# A nanobody against a TfoX C-terminal domain protein

Let us begin with a phenylalanine. It sat on a helix of our target, a TfoX C-terminal domain-containing protein from Alphaproteobacteria, as the only aromatic residue in a site otherwise made largely of aliphatic and charged side chains.

The target sequence was: MIIQEAASKDHQMPDNSILSMRNLGPVMAAQLADIGILTRADLQAVGAVEAFHRLRITQGRHINRTALHAMFAALVDCDWRALPTEIKAKLDREAGLETRRRR

The starting binder, a nanobody, was: QWQLVESGGGLVQAGGSLRLSCTASGFTFSIPLMGWYRQTAGNEREWVAFIASNGITFYADSVKGRFTISRDNAKNTVYLQMNSLKPEDTAVYYCAALPSGPGSEWHWGQGTPVTVSS

Modelled complex:
């Protein structure tokens, strides 16, 4: 339920806006704006894992690992589906999303 | 045509060190993610480390604390400093690159062999 296209989108996105980033859409951009993350540089300074934590505090548990992976992939400018499984797993562990087999 | 050229492999005693290098050339697009995989005969390639163009690094648990990945964006070169080497690190090490262009796919080097003897 996190993906909803904005009904009204203007035209050109500023080069440094969240909407200019690969993998991130209007809903995510609005959610990030609510926590003070307005630009690519803002997201880079906060990082994907910390941004994910802040989003879950303000938006709740429906913010899931797809959002985490999408934000990280956006920061490195690749398709989130091309991220290695190993990077996705590391991100999930750092974010506390899954109890991985530890023992 | 693009190239990924690895160097720095060789034979080393357990506890020793090696530094691998990989230089990317001929890519039309920027390379947001570079890294290393390794492979032993008869097994699938195993991820070792990645580094993003913005400097963020990732390591497999088996190498964390022993290996350090770095990159020189001006030279399009990625390095893997391998310290405290173990016989289990014996493998062919492959450079990997994920360029930013359309249809992003992983690109692989030819590999550089590393042998760690007891």
């Amino acid at each position: 339920m996190i993906i909803q296209e904005a009904a009204s989108k203007d035209h050109q996105m500023p080069d440094n806006s969240i909407l200019s980033m690969r993998n991130l859409g209007p809903v995510m951009a609005a959610q990030l704006a609510d926590i003070g993350i307005l630009t690519r540089a803002d997201l880079q300074a906060v990082g994907a894992v910390e941004a994910f934590h802040r989003l879950r505090i303000t938006q709740g548990r429906h913010i899931n690992r797809t959002a985490l992976h999408a934000m990280f992939a956006a920061l490195v400018d690749c398709d989130w589906r091309a991220l290695p499984t190993e990077i996705k797993a590391k991100l999930d562990r750092e974010a506390g999303l899954e109890t991985r087999r530890r023992r | 045509q693009w190239q990924l050229v690895e160097s720095g492999g060789g034979l080393v005693q357990a506890g020793g060190s090696l530094r691998l290098s990989c230089t990317a050339s001929g890519f039309t697009f920027s390379i947001p993610l570079m890294g290393w995989y390794r492979q032993t005969a008869g097994n699938e390639r195993e991820w070792v480390a990645f580094i993003a163009s913005n400097g963020i690094t990732f390591y497999a648990d088996s190498v964390k604390g022993r290996f350090t990945i770095s990159r020189d964006n001006a030279k399009n070169t990625v390095y893997l400093q391998m310290n405290s080497l173990k016989p289990e690190d014996t493998a062919v090490y492959y450079c990997a690159a994920l360029p930013s262009g359309p249809g992003s796919e992983w690109h692989w080097g030819q590999g550089t062999p590393v042998t760690v003897s007891s």

Numbering runs sequentially along each chain, without an antibody scheme. All the structures and binding outcomes here were computed, and none was measured. Each variant carried one swap and was compared with the baseline, meaning the best design up to that point.

At the outset, the binder's CDR2 loop lay against that phenylalanine, target Phe72, along with target Val76, Pro84, Ile87 and Lys90. CDR1 met target Val76 and Asp77, CDR3 followed the target from Asp77 to Pro84, and the framework reached target Glu86 and Arg93.

## CDR2 beside the target's phenylalanine

Swapping binder Ala52 to Thr was likely a wash for predicted binding. Alanine rested on target Val76, and threonine reached Phe72 as well. Target Lys90 also gained packing from binder Trp47, a backbone hydrogen bond from binder Tyr59 and a salt bridge with binder Asp61. The extra contacts brought no clear benefit, so alanine stayed.

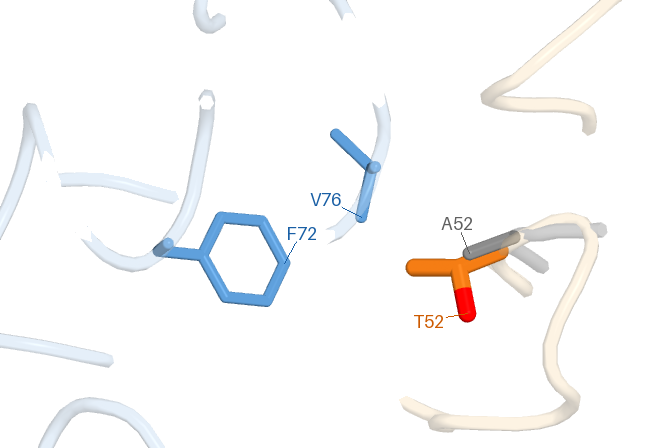
Binder Ala52 to Thr, with the old side chain in gray, the new one in orange, and target Phe72 and Val76 in blue. The close-ups each come from a single predicted structure, whose polar contacts are dashed; a bond that most other predictions lack is treated as absent in the text.

In the calculations, changing binder Phe58 to His appeared to compromise binding. The CDR2 phenylalanine had lain against target Phe72, Ile87 and Lys90, whereas the histidine variant could not be placed reliably. A polar ring may be a poor partner for that greasy patch.

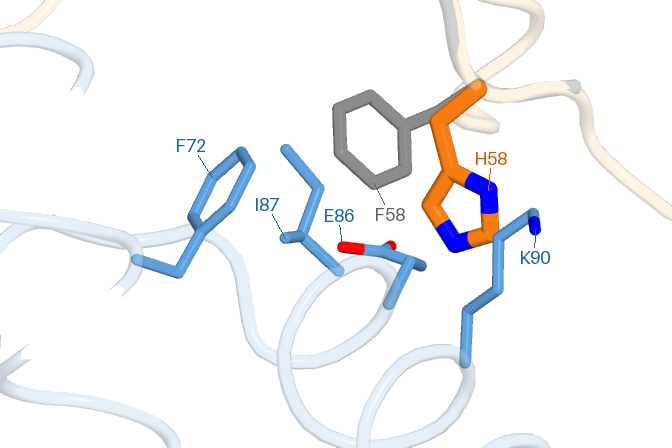
Binder Phe58 to His, laid onto the baseline's pose, with target Phe72, Glu86, Ile87 and Lys90.

## CDR3 along the target's loop

With Ser100 changed to Gly, the binder was predicted to hold the target about as firmly. Serine had leaned on target Asp77 and made a backbone hydrogen bond to target Arg22. Glycine only brushed those residues and target Cys78 and Asp79, and binder Trp106 lost its hydrogen bond to the backbone of target Ala82. Those bonds apparently contributed little on balance, and the baseline stood.

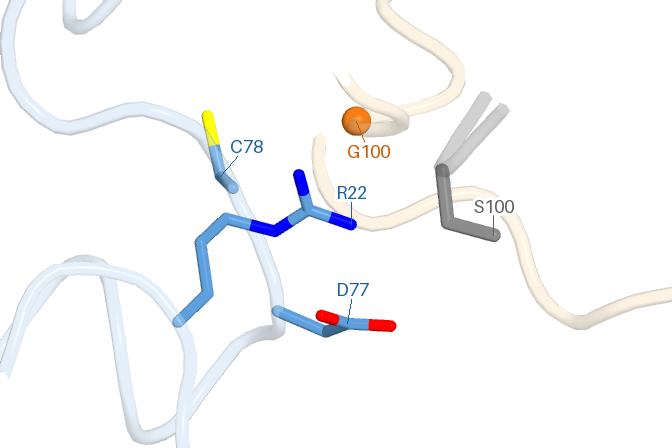
Binder Ser100 to Gly, beside target Arg22, Asp77 and Cys78.

## CDR2 against the target's helices

Swapping binder Phe58 to Thr was likely a setback for predicted binding. No dependable pose emerged to replace the ring's contacts with target Phe72, Ile87 and Lys90. Like histidine, threonine brought a polar group to a largely nonpolar surface, which may explain both results.

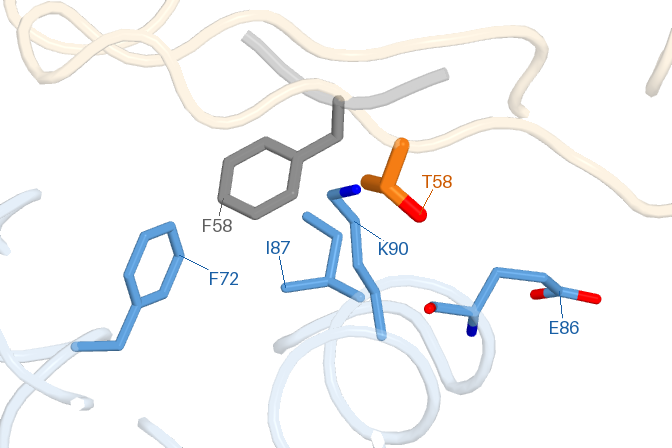
Binder Phe58 to Thr, with target Phe72, Glu86, Ile87 and Lys90.

As modelled, changing binder Phe58 to Ile appeared to boost binding. Isoleucine kept target Ile87 and Lys90 but gave up Phe72. Meanwhile, binder Leu33 met target Val76, binder Trp47 met target Lys90, and binder Asn54 formed a hydrogen bond to the backbone of target Leu75. Perhaps a more compact hydrophobic side chain let its neighbours settle closer. Ile58 was carried into the new baseline.

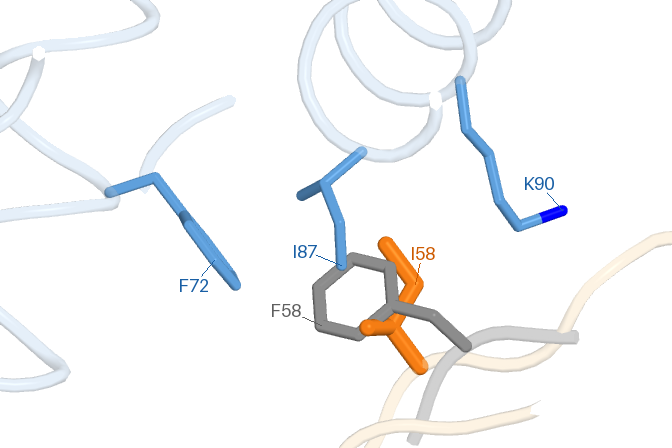
Binder Phe58 to Ile, with target Phe72, Ile87 and Lys90.

With Ile58 changed to Val, the binder was expected to hold the target about as firmly. Valine touched target Phe72 and Lys90, where isoleucine had touched Ile87 and Lys90. Notice that valine has nearly the shape of threonine, which suggests that threonine's trouble was its hydroxyl. The baseline kept isoleucine.

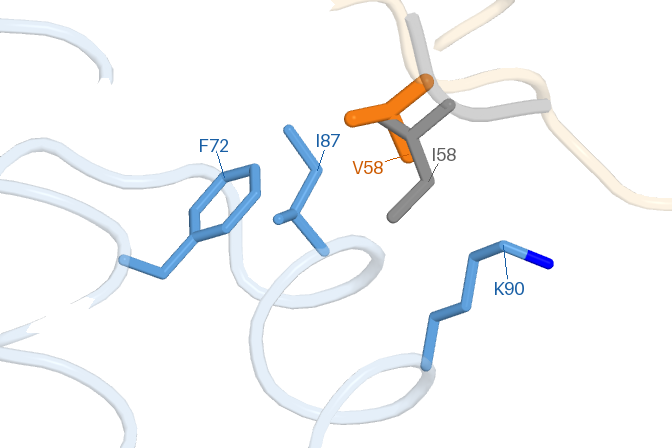
Binder Ile58 to Val, with target Phe72, Ile87 and Lys90.

## Around target Leu75 and Val76

In CDR1, swapping binder Leu33 to Trp was likely a step backward for predicted binding. Leucine had rested against target Val76, and the tryptophan variant found no convincing placement. The indole may simply have been too bulky.

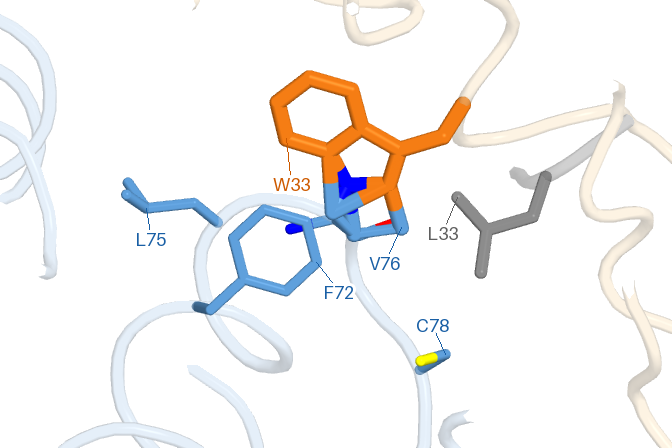
Binder Leu33 to Trp, near target Phe72, Leu75, Val76 and Cys78.

By the computation, changing binder Asn54 to Asp appeared to compromise binding severely. This CDR2 asparagine had hydrogen-bonded to the backbone of target Leu75, and with aspartate the pose became uncertain. An amide can donate a hydrogen bond to a backbone carbonyl, while a charged carboxylate cannot, so the missing donor is a plausible cause.

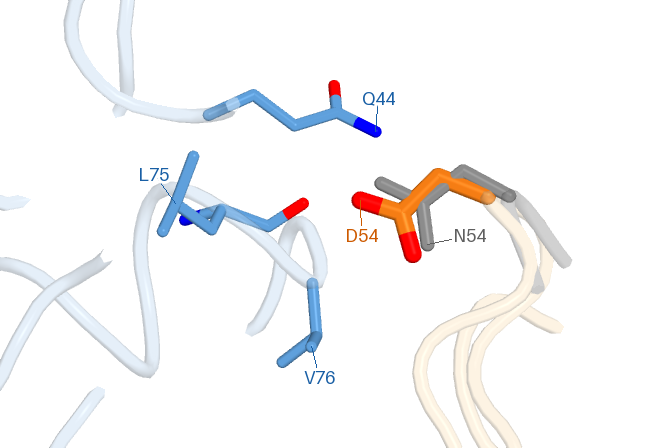
Binder Asn54 to Asp, laid onto the baseline's pose, with target Gln44, Leu75 and Val76.

With Ala52 changed to Met, the binder was predicted to hold the target far less firmly. Alanine's methyl had sat directly on target Val76, and methionine yielded no trustworthy pose. A space that had earlier tolerated threonine probably could not take so long a side chain.

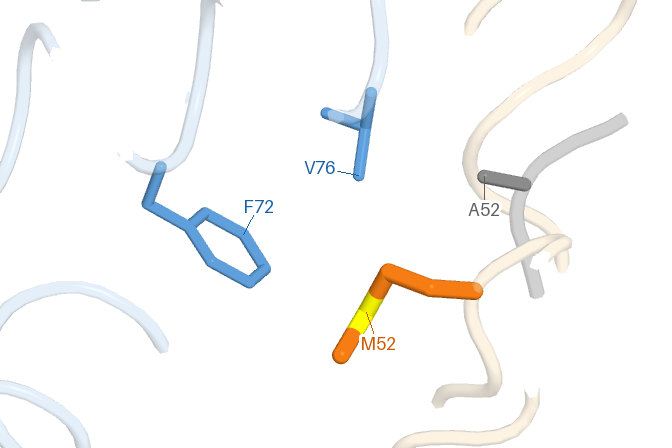
Binder Ala52 to Met, beside target Phe72 and Val76.

## Facing target Pro84 and Ile87

Swapping binder Phe50 to Ile likely made little difference to predicted binding. At this CDR2 position, both side chains lay against target Pro84 and Ile87, so the aromatic ring seemed to offer nothing special. The baseline was unchanged.

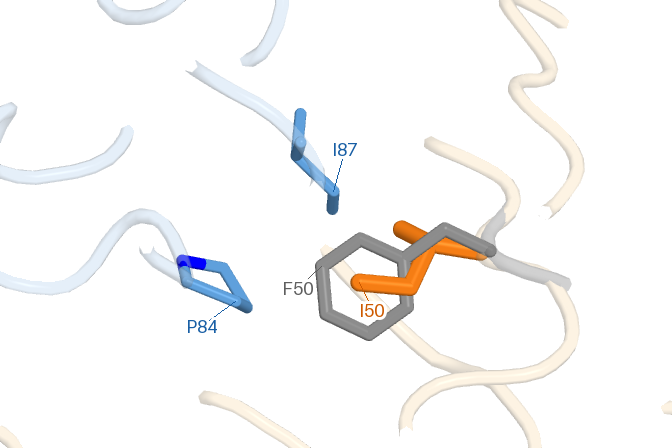
Binder Phe50 to Ile, facing target Pro84 and Ile87.

In the calculations, changing binder Phe50 to Ala appeared to boost binding greatly. Where the ring had pressed on target Pro84 and Ile87, alanine merely grazed Ile87. The gains came elsewhere: binder Ile58 reached target Leu91, and binder Tyr59 made a backbone hydrogen bond to target Lys90. One reading is that both phenylalanine and isoleucine propped the surfaces apart, and alanine let them close. Ala50 joined Ile58 in the baseline.

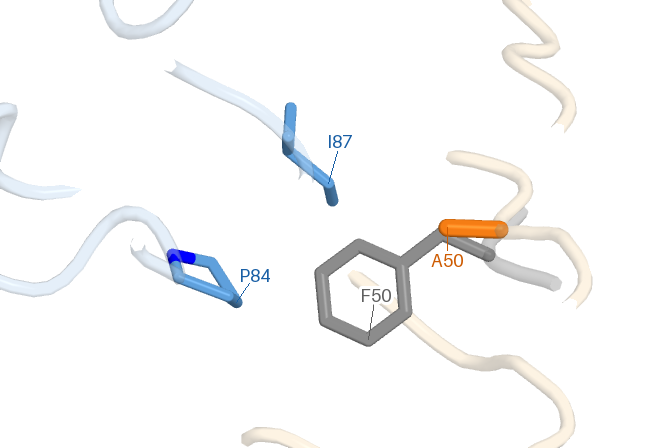
Binder Phe50 to Ala, facing target Pro84 and Ile87.

## Across the three binding loops

With Pro32 changed to Ala, the binder's modelled hold on the target was much weaker. In the baseline, this CDR1 proline only skimmed target Val76 and Asp77, and alanine made no lasting contact. Binder Ser100 and Trp106 gained hydrogen bonds to target Arg22 and the target Ala82 backbone, respectively, but binder Ile56 lost target Phe72 and binder Ile58 lost target Leu91. Proline's rigidity may have supported packing well beyond its own reach.

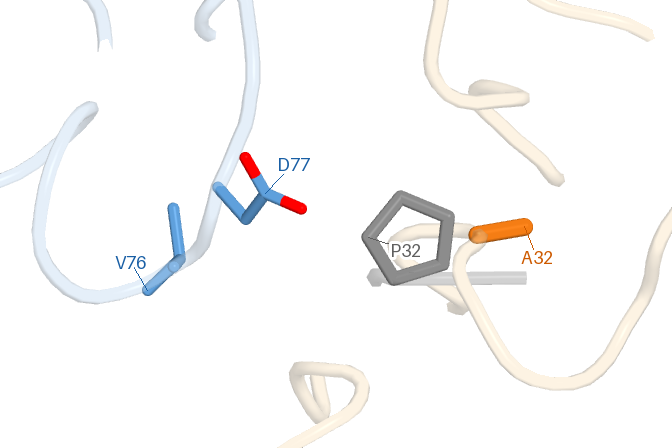
Binder Pro32 to Ala, beside target Val76 and Asp77.

In CDR3, swapping binder Trp106 to Phe was likely a setback for computed binding. Either ring rested on target Pro84, but the variant lost the backbone hydrogen bond from binder Tyr59 to target Lys90. That distant loss might reflect a shift in how the whole binder sat.

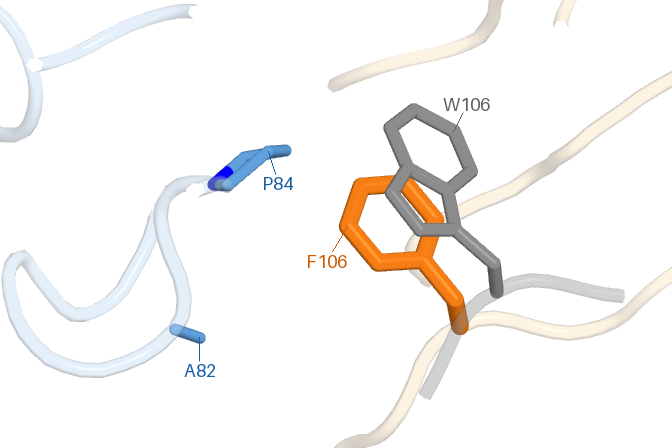
Binder Trp106 to Phe, with target Ala82 and Pro84.

As modelled, changing binder Ile56 to Leu appeared to weaken binding sharply. The CDR2 isoleucine had spanned target Gln44, Phe72, Leu75 and Val76, while leucine retained only Phe72 and Leu75. Since the two are isomers, the position of the branch probably decided the fit.

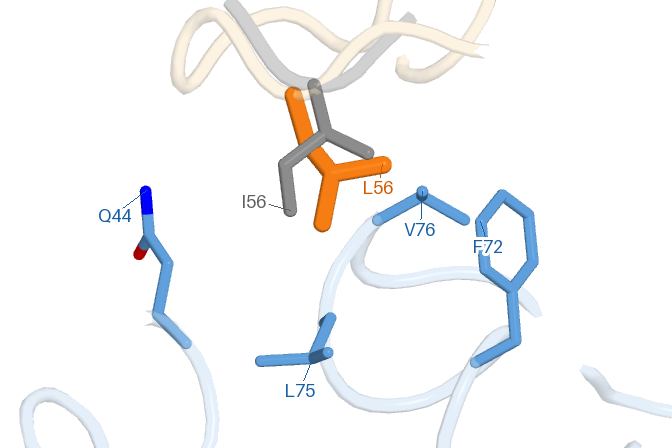
Binder Ile56 to Leu, among target Gln44, Phe72, Leu75 and Val76.

With Trp106 changed to Leu, the binder was predicted to hold the target more firmly. Leucine lay against target Pro84, just as tryptophan and phenylalanine had, so the contacts did not explain why it outranked them. Leu106 entered the baseline alongside Ala50 and Ile58.

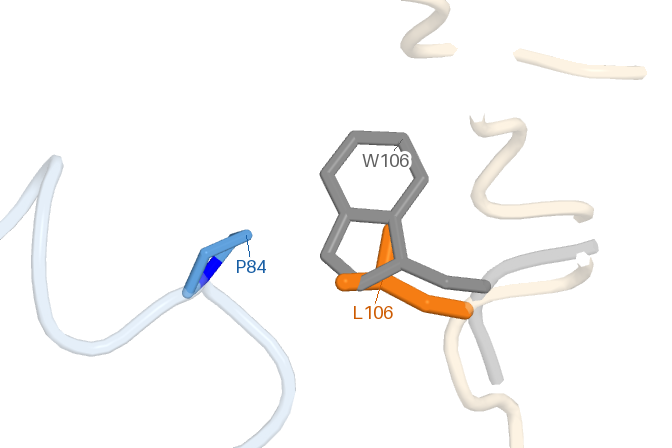
Binder Trp106 to Leu, against target Pro84.

Swapping binder Leu33 to Ile was likely a major setback for predicted binding. Leucine had lightly touched target Val76, Leu83, Pro84 and Ile87, whereas isoleucine settled on Val76 alone. Taken with the tryptophan variant, this suggested that leucine's particular shape mattered more than hydrophobicity alone.

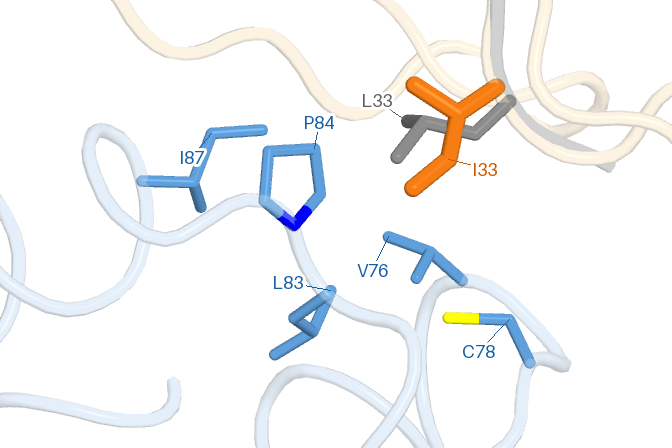
Binder Leu33 to Ile, with target Val76, Cys78, Leu83, Pro84 and Ile87.

By the computation, changing binder Leu98 to Gln appeared to compromise binding badly. This CDR3 leucine had nestled against target Cys78 and Ala82. Glutamine scarcely met them, and binder Leu106 also came away from target Pro84. A polar amide presumably suited this small nonpolar patch poorly and loosened the rest of the loop.

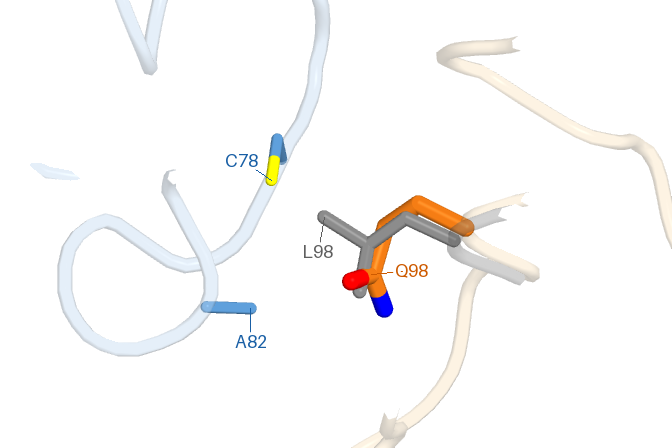
Binder Leu98 to Gln, beside target Cys78 and Ala82.

With Ala52 changed to Leu, the binder was expected to hold the target far less firmly. Alanine had fitted against target Val76, and the leucine variant could not be positioned with any certainty. As with methionine, crowding was the likeliest explanation.

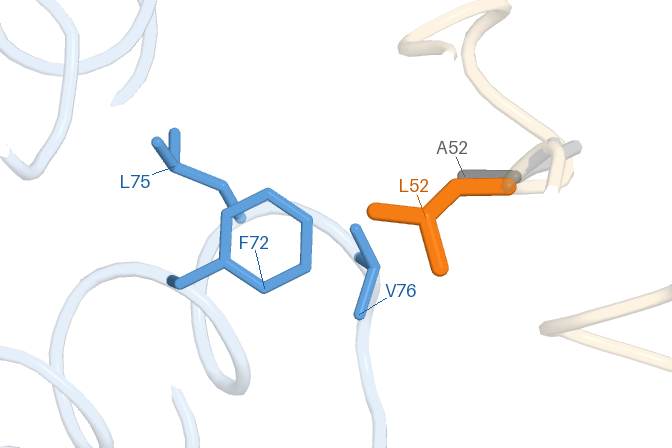
Binder Ala52 to Leu, laid onto the baseline's pose, with target Phe72, Leu75 and Val76.

## The whole interface

The best design overall carried three swaps: Phe50 to Ala, Phe58 to Ile and Trp106 to Leu. It ranked far above the start in predicted binding, and its interface was modelled with confidence.

Its sequence was: QWQLVESGGGLVQAGGSLRLSCTASGFTFSIPLMGWYRQTAGNEREWVAAIASNGITIYADSVKGRFTISRDNAKNTVYLQMNSLKPEDTAVYYCAALPSGPGSELHWGQGTPVTVSS

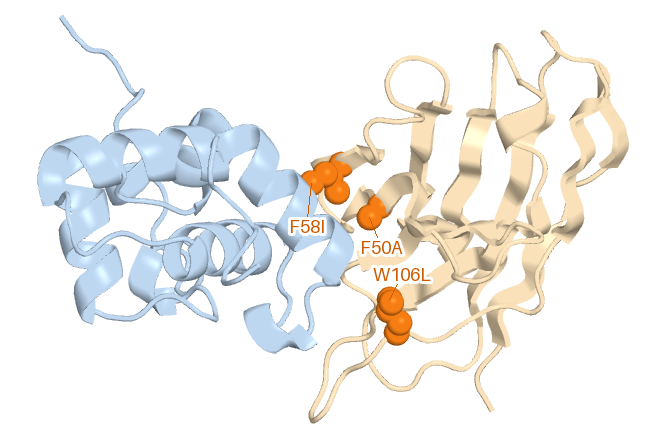
The whole final complex, with the target in pale blue, the binder in pale orange and the side chains that differ from the start as orange spheres.

So what did this target want from a binder? The predictions favored aliphatic side chains of particular shapes. Binder Ile56 covered target Gln44, Phe72, Leu75 and Val76. Binder Ile58 covered target Phe72, Ile87, Lys90 and Leu91, and valine had done about as well at that position. In CDR3, they favored Leu98 against target Cys78 and Ala82, and Leu106 against target Pro84.

Around those contacts, the predictions favored small residues, with alanine at binder position 50 and alanine or threonine at 52. They also favored keeping binder Pro32 and Leu33, despite their modest contacts, and binder Asn54 for its hydrogen bond to the backbone of target Leu75. Binder Tyr37, Trp47, Tyr59 and Asp61 completed the interface along the target helix bearing Glu86, Lys90 and Arg93, although no variant tested them.

Finally, the predictions argued against polar side chains at binder positions 58 and 98, aspartate at 54, bulk at 50 and 52, and aromatic rings at 106. Even exchanging leucine and isoleucine was costly at 33 and 56, so on this surface they favored a close match in shape over a larger hydrophobic side chain.